An arginine on one of the target's helices sits in the middle of this site, met by both the CDR1 loop and the framework of the binder. Around it lie hydrophobic side chains, a second arginine and several glutamates. The target is a DUF541 domain-containing protein from Microbacteriaceae, and the binder is a nanobody of 126 residues.

Target sequence: MTTIRAHGTGESHHRAERATVSAHISVASRDRSRSIAEASSLHNRIAERAHGLRERGDATWHAADPISTWTRKTYEQGSKSKVILEYVTSSRVRIKLANLDLVASLVTELAEAGVRTSVDWALTEAFRLQCERRARKAAVAEARARAEDYADALGERIDRVAIVEEPAEGAPLAAQARFASANAGGGEAEVSIPEITVRATVRGEFETAPAR

Starting nanobody: EVQLVESGGGLVQPGGSLRLSCAASGFFFFPNQSIHWVRRAPGKGEELVARIRLGDGSTYYADSVKGRFTISADISKNTAYLQMNSLRVEDTAVYYCANQHARYLDSLSISGLDHWGQGTLVTVSS

Predicted structure:
Amino acid sequence: MTTIRAHGTGESHHRAERATVSAHISVASRDRSRSIAEASSLHNRIAERAHGLRERGDATWHAADPISTWTRKTYEQGSKSKVILEYVTSSRVRIKLANLDLVASLVTELAEAGVRTSVDWALTEAFRLQCERRARKAAVAEARARAEDYADALGERIDRVAIVEEPAEGAPLAAQARFASANAGGGEAEVSIPEITVRATVRGEFETAPAR
Amino acid sequence: EVQLVESGGGLVQPGGSLRLSCAASGFFFFPNQSIHWVRRAPGKGEELVARIRLGDGSTYYADSVKGRFTISADISKNTAYLQMNSLRVEDTAVYYCANQHARYLDSLSISGLDHWGQGTLVTVSS
């Protein structure tokens, strides 16, 4: 009689269903009040854009973060020894798009307004949970299948499952997107909708009995 | 889907007036951008007529139109306007609007203009 320890991994790949576009607003000025006023005006306009997208059903959610102001040193153009103090006011507006056809145009629109963006791709919560459940079941099935292979090689069979163990804390059940690198050209840059991988890993402990 | 659309052109007698409109469709005007009116007369190159900075409303006019033309904008309606008064035969041209990329703030160069409309014809003749 033998104790077999085997790992299993279940995974699947799914086209993203949502994209969160984060607009990063940053306005620098030697005048603190001007940096705040200009950043606030841009922030509010982007929030208005987000509201319109939600009314049409193209976005499901948006968030406008509080503004903050800080100071930086810079140099006057053409003079490397003259230091200029600037006030920088920054904020973030996030827009969660359900209509993924709009990601490229929204990113370009914001870039033309001097607003830096980043995009986070996701599955819907309900579908992600469903995929996670399926991945866990597949991981257990793989661990058992591997243990059965080992038992067969020993002239034995799996008699019972003693332990099924999830990875220790800090080994996340993660979804990740992967991208090829891209170079900016003129105009609107192409945006590909990535696949998101949902993965689960388990460790199984199995006890054998003699084959019949 | 993303476009600027000019309107309001036509035939007018010398001394008359026209109001051109430029509306953004599929995108927003932002306060850190500018709108330019550029005209192309027959046999001539492109001439910057007027510019408005959307955030503070500051304006620029070519010397040939100062005192006669007024540029304005309503950012909440995604629209800019050019009021043309005391029109002259020399003002006959196709008028284009264009928005300025934020990285070219306060530039008068037409090379920094990313989106252009299709143009509207203004003819000034007796």

All structures and outcomes here are computed, with each replacement's effect inferred from a predicted interface rather than measured. Numbering runs sequentially along each chain and follows no antibody scheme.

The central arginine is target Arg45, on a helical stretch running from Ser41 to Arg49. The nanobody's CDR1 spans this stretch and another, target Glu109 to Ala113, while CDR3 gathers around target Glu112. Each mutant is built on and compared with the reference, meaning the best design so far.

In silico, p.Asp114Thr in CDR3 improves affinity over the starting design. The binder's aspartate holds a negative charge close to target Glu112, whereas the neutral threonine only grazes that residue. The gain probably comes from relief of charge repulsion. This mutant becomes the reference.

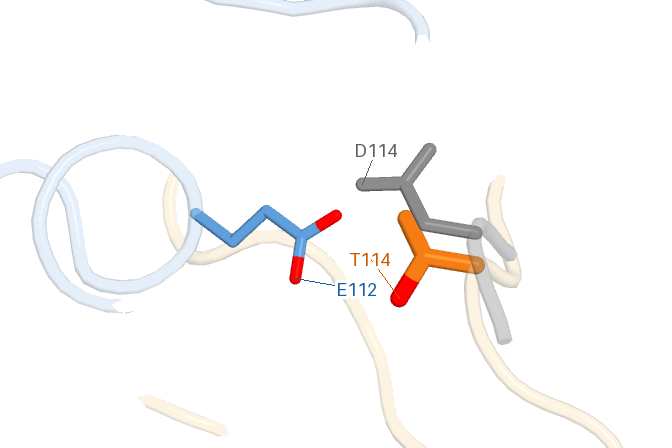
The p.Asp114Thr replacement beside target Glu112, with the old side chain in gray, the new one in orange and the target in blue. Throughout, dashed lines are the polar contacts of just the one model drawn; the text goes by what most predictions agree on, which may be fewer bonds.

For p.Phe29Gln in CDR1, predicted affinity is sharply down. Binder Phe29 hydrogen-bonds to target Arg45 through its backbone, and the mutant cannot be placed reliably on the target. Glutamine has the same backbone, so that contact does not explain the loss, though the ring may help shape the loop. Phe29 stays.

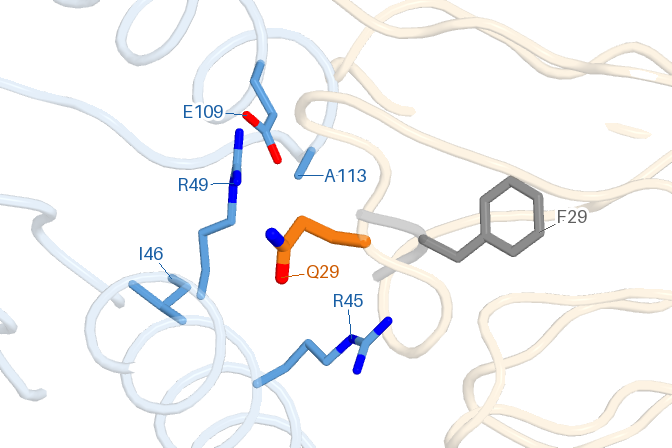
The p.Phe29Gln mutant laid onto the reference pose, with target Arg45, Ile46, Arg49, Glu109 and Ala113.

The modelled affinity of p.Phe27Trp, also in CDR1, is severely compromised. The phenylalanine rests against target Glu109, but with tryptophan no dependable binding arrangement emerges. Both side chains are aromatic, which suggests that the larger double ring does not fit here. The reference is unchanged.

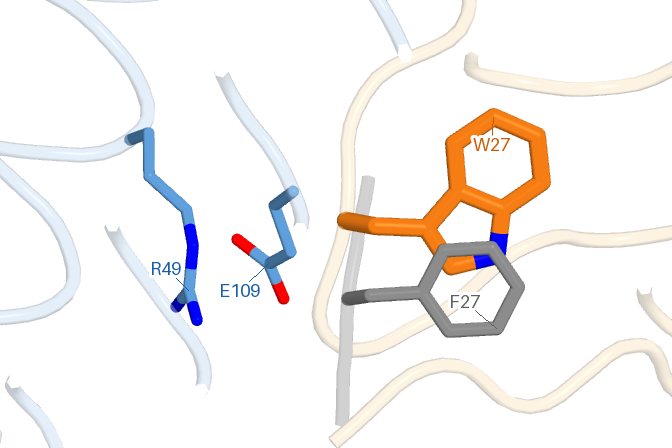
The p.Phe27Trp replacement with target Arg49 and Glu109.

Once p.Ala102Met is in CDR3, affinity is expected to be far lower. Binder Ala102 makes a backbone-to-backbone hydrogen bond with target Glu112 and lies against target Ala113, while the mutant's position on the target is uncertain. Such a bond brings the main chains close together, probably leaving too little room for methionine. Alanine is kept.

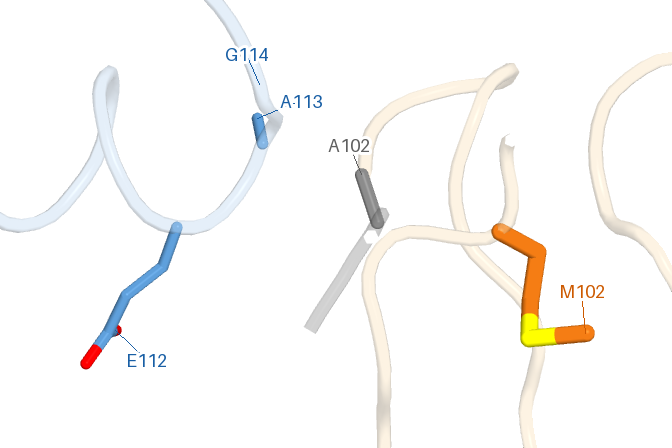
The p.Ala102Met replacement with target Glu112, Ala113 and Gly114.

In mutant p.Pro31Ser, predicted binding is greatly diminished. This CDR1 proline sits against target Ser41, Leu42 and Arg45, and the serine version yields no trustworthy complex. Proline both restricts the backbone and offers a nonpolar surface to the helix, so the loss of either property could be responsible. The replacement is dropped.

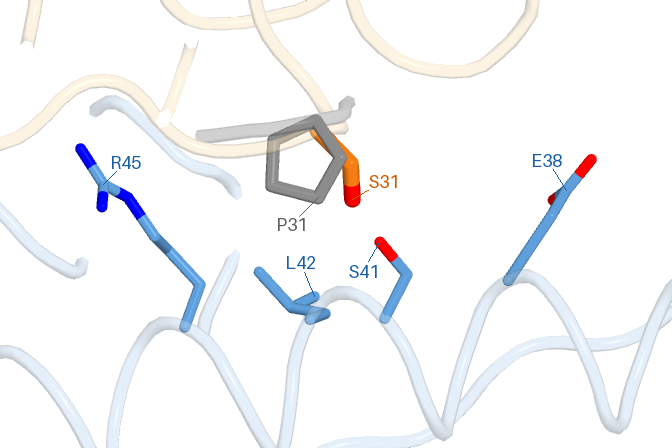
The p.Pro31Ser mutant laid onto the reference pose, with target Glu38, Ser41, Leu42 and Arg45.

Within CDR1, p.Phe28Leu is computed to disfavor binding. Binder Phe28 lies across target Arg45, Glu48 and Arg49, with a backbone hydrogen bond to target Glu109. Leucine keeps that bond and the arginine contacts but no longer reaches Glu48. Elsewhere, the backbone bond from binder Gly26 to target Arg49 disappears, and binder Arg103 gains a contact with target Ala184. A flat ring probably covers the helix's long side chains better than leucine can, and the reference keeps Phe28.

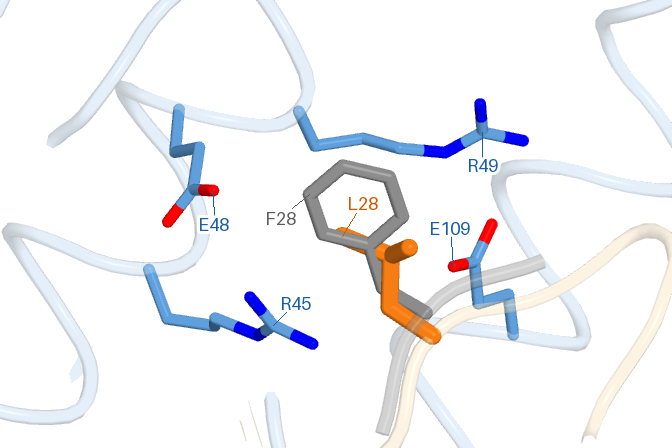
The p.Phe28Leu replacement with target Arg45, Glu48, Arg49 and Glu109.

With p.Phe28Asp at the same position, affinity in silico declines steeply relative to the reference. The ring's broad contact with the helix gives way to a complex too uncertain to interpret. Aspartate might seem a natural partner for target Arg45 and Arg49, but target Glu48 and Glu109 are also near, and a short carboxylate offers little packing surface. The position appears to need coverage more than charge, and this mutant is set aside.

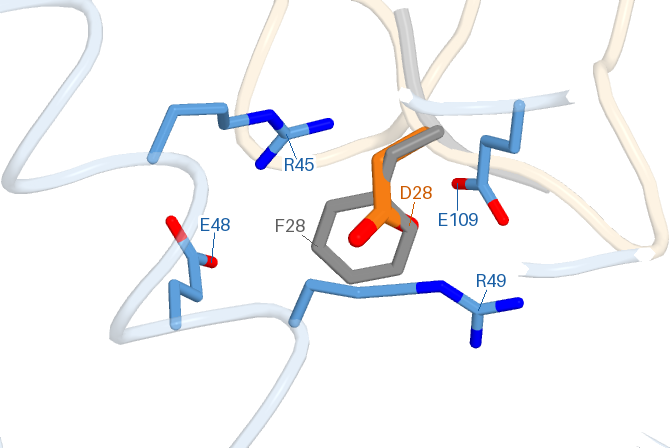
The p.Phe28Asp mutant laid onto the reference pose, with target Arg45, Glu48, Arg49 and Glu109.

For p.Phe29Trp, computed affinity is down. Tryptophan retains the backbone hydrogen bond to target Arg45, yet binder Gly26 loses its bond to target Arg49 and binder Phe27 loses contact with target Glu109. The extra bulk seems to disturb neighboring parts of CDR1, consistent with a loop-shaping role for this side chain. The reference stands.

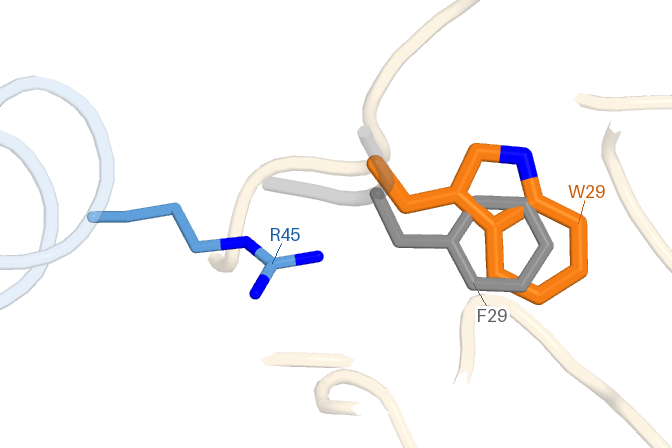
The p.Phe29Trp replacement with target Arg45.

The predicted affinity of p.Gln33His in CDR1 is heavily compromised. Binder Gln33 hydrogen-bonds to the backbone of target Glu112 and touches target Ala113, whereas the histidine mutant has no well-defined placement. Histidine can also form hydrogen bonds, but its rigid ring may be unable to match the reach and angle of the flexible amide. Glutamine remains.

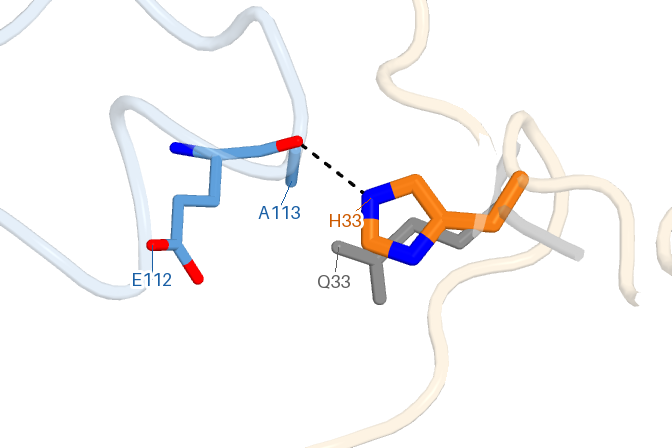
The p.Gln33His replacement with target Glu112 and Ala113.

Once p.Gln100Ser is in CDR3, affinity is expected to be higher. Both the old and new residues make only marginal contact with target Glu112, so the contacts do not explain the gain. A smaller side chain might let the loop settle more easily. Ser100 joins Thr114 in the new reference.

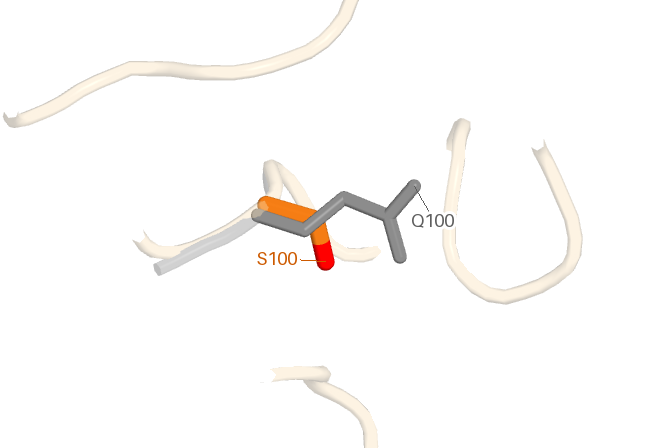
The p.Gln100Ser replacement, with no target residue near enough to be drawn.

In mutant p.Phe30Ile, modelled binding is greatly diminished. Binder Phe30 in CDR1 bridges the two helical stretches, touching target Leu42, Arg45 and Ile46 on one side and Glu109 and Ala113 on the other. With isoleucine, no credible placement is found. The side chain is still hydrophobic, but it is shorter and branches next to the backbone, so it probably cannot fill the same space. It is not carried forward.

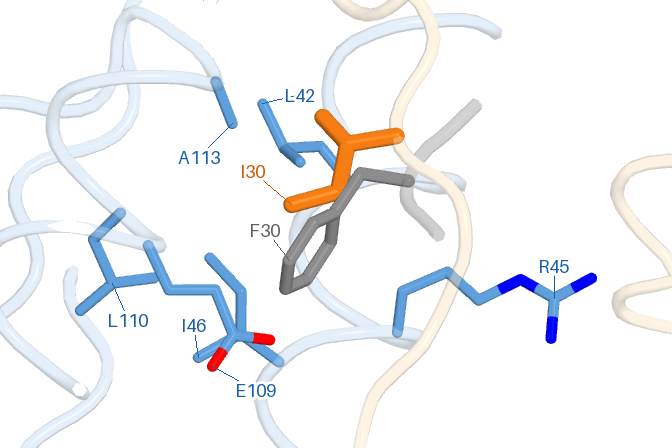
The p.Phe30Ile replacement with target Leu42, Arg45, Ile46, Glu109, Leu110 and Ala113.

At the same position, p.Phe30Leu is predicted to disfavor binding strongly. Again, no reliable arrangement takes the place of the ring's bridging contacts. Leucine branches farther from the backbone than isoleucine, so the likelier problem for both is the missing length and flat face of an aromatic ring. The reference is retained.

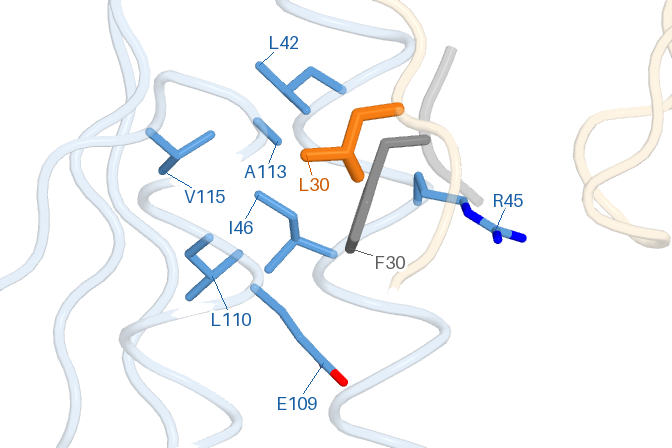
The p.Phe30Leu replacement with target Leu42, Arg45, Ile46, Glu109, Leu110, Ala113 and Val115.

In silico, p.Phe28Trp has an affinity on par with the reference. Like phenylalanine, tryptophan covers target Arg45, Glu48 and Arg49 and bonds through its backbone to target Glu109, although the bond from binder Gly26 to target Arg49 is lost. Leucine loses that bond too, which suggests that its poorer result owes more to reduced coverage of the helix. With no clear gain from tryptophan, Phe28 stays.

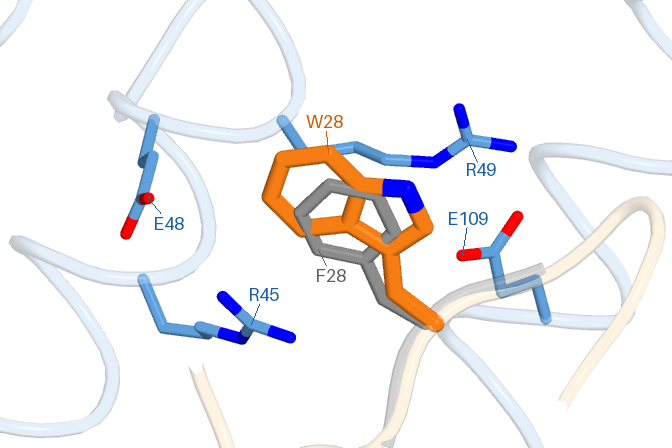
The p.Phe28Trp replacement with target Arg45, Glu48, Arg49 and Glu109.

For p.Pro31Trp, predicted affinity is far down. Where proline fits against target Ser41, Leu42 and Arg45, tryptophan leaves the complex without a convincing geometry. Small serine and bulky tryptophan both fare poorly, which points to proline's compact shape or backbone restraint as the useful property. Pro31 is kept.

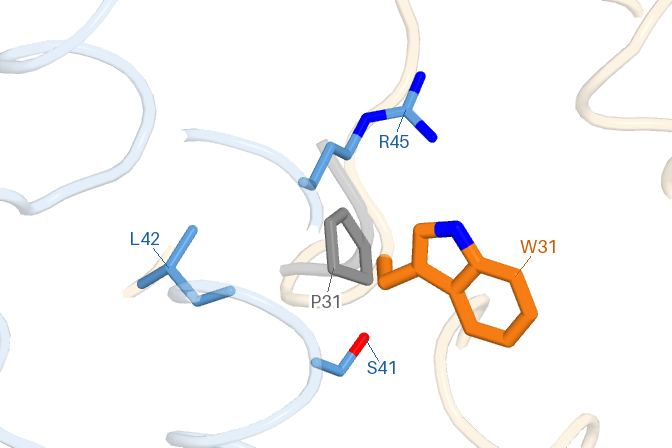
The p.Pro31Trp replacement with target Ser41, Leu42 and Arg45.

The modelled affinity of p.Phe30Tyr is improved. Tyrosine preserves the ring's contacts with target Leu42, Arg45, Ile46, Glu109 and Ala113, and adds a hydrogen bond to Glu109. Its hydroxyl plausibly suits the acidic edge of this hydrophobic patch, supplying a polar partner at no cost in packing. This mutant becomes the reference.

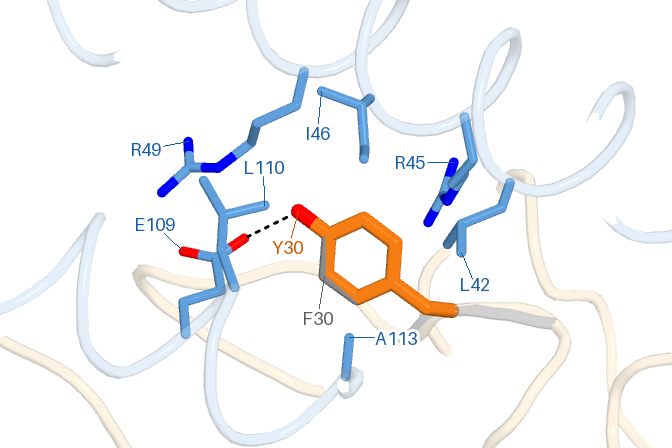
The p.Phe30Tyr replacement with target Leu42, Arg45, Ile46, Arg49, Glu109, Leu110 and Ala113.

The best design overall is p.Phe30Tyr + p.Gln100Ser + p.Asp114Thr. Its interface is confidently modelled, and its predicted binding is far better than that of the starting nanobody.

Final nanobody: EVQLVESGGGLVQPGGSLRLSCAASGFFFYPNQSIHWVRRAPGKGEELVARIRLGDGSTYYADSVKGRFTISADISKNTAYLQMNSLRVEDTAVYYCANSHARYLDSLSISGLTHWGQGTLVTVSS

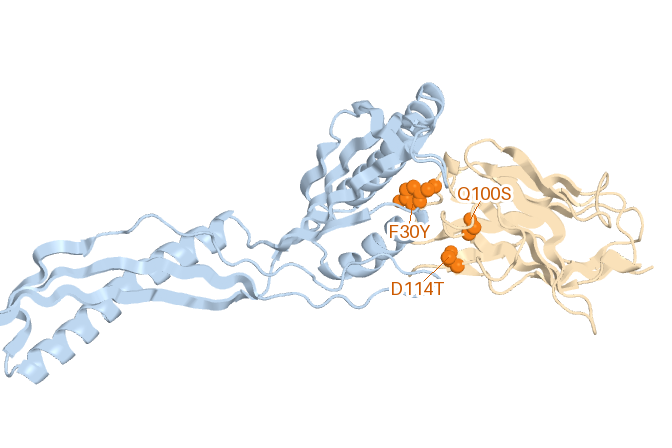
The whole final complex, with the target in pale blue, the binder in pale orange and the side chains of binder Tyr30, Ser100 and Thr114 as orange spheres.

Against this target, the predictions favor an aromatic CDR1 spread over both helical stretches. Binder position 30 does best with tyrosine, which bridges them and bonds to target Glu109, and position 28 accepts phenylalanine or tryptophan across target Arg45, Glu48 and Arg49. Binder Phe27, Phe29, Pro31 and Gln33 outperform every alternative tried. In CDR3, near target Glu112, the preference is for small, uncharged side chains: serine at 100, alanine at 102 and threonine at 114. The changes to avoid, on these predictions, are aspartate at binder position 28 or 114, a branched aliphatic side chain in place of the ring at 28 or 30, and added bulk at 27, 29, 31 or 102.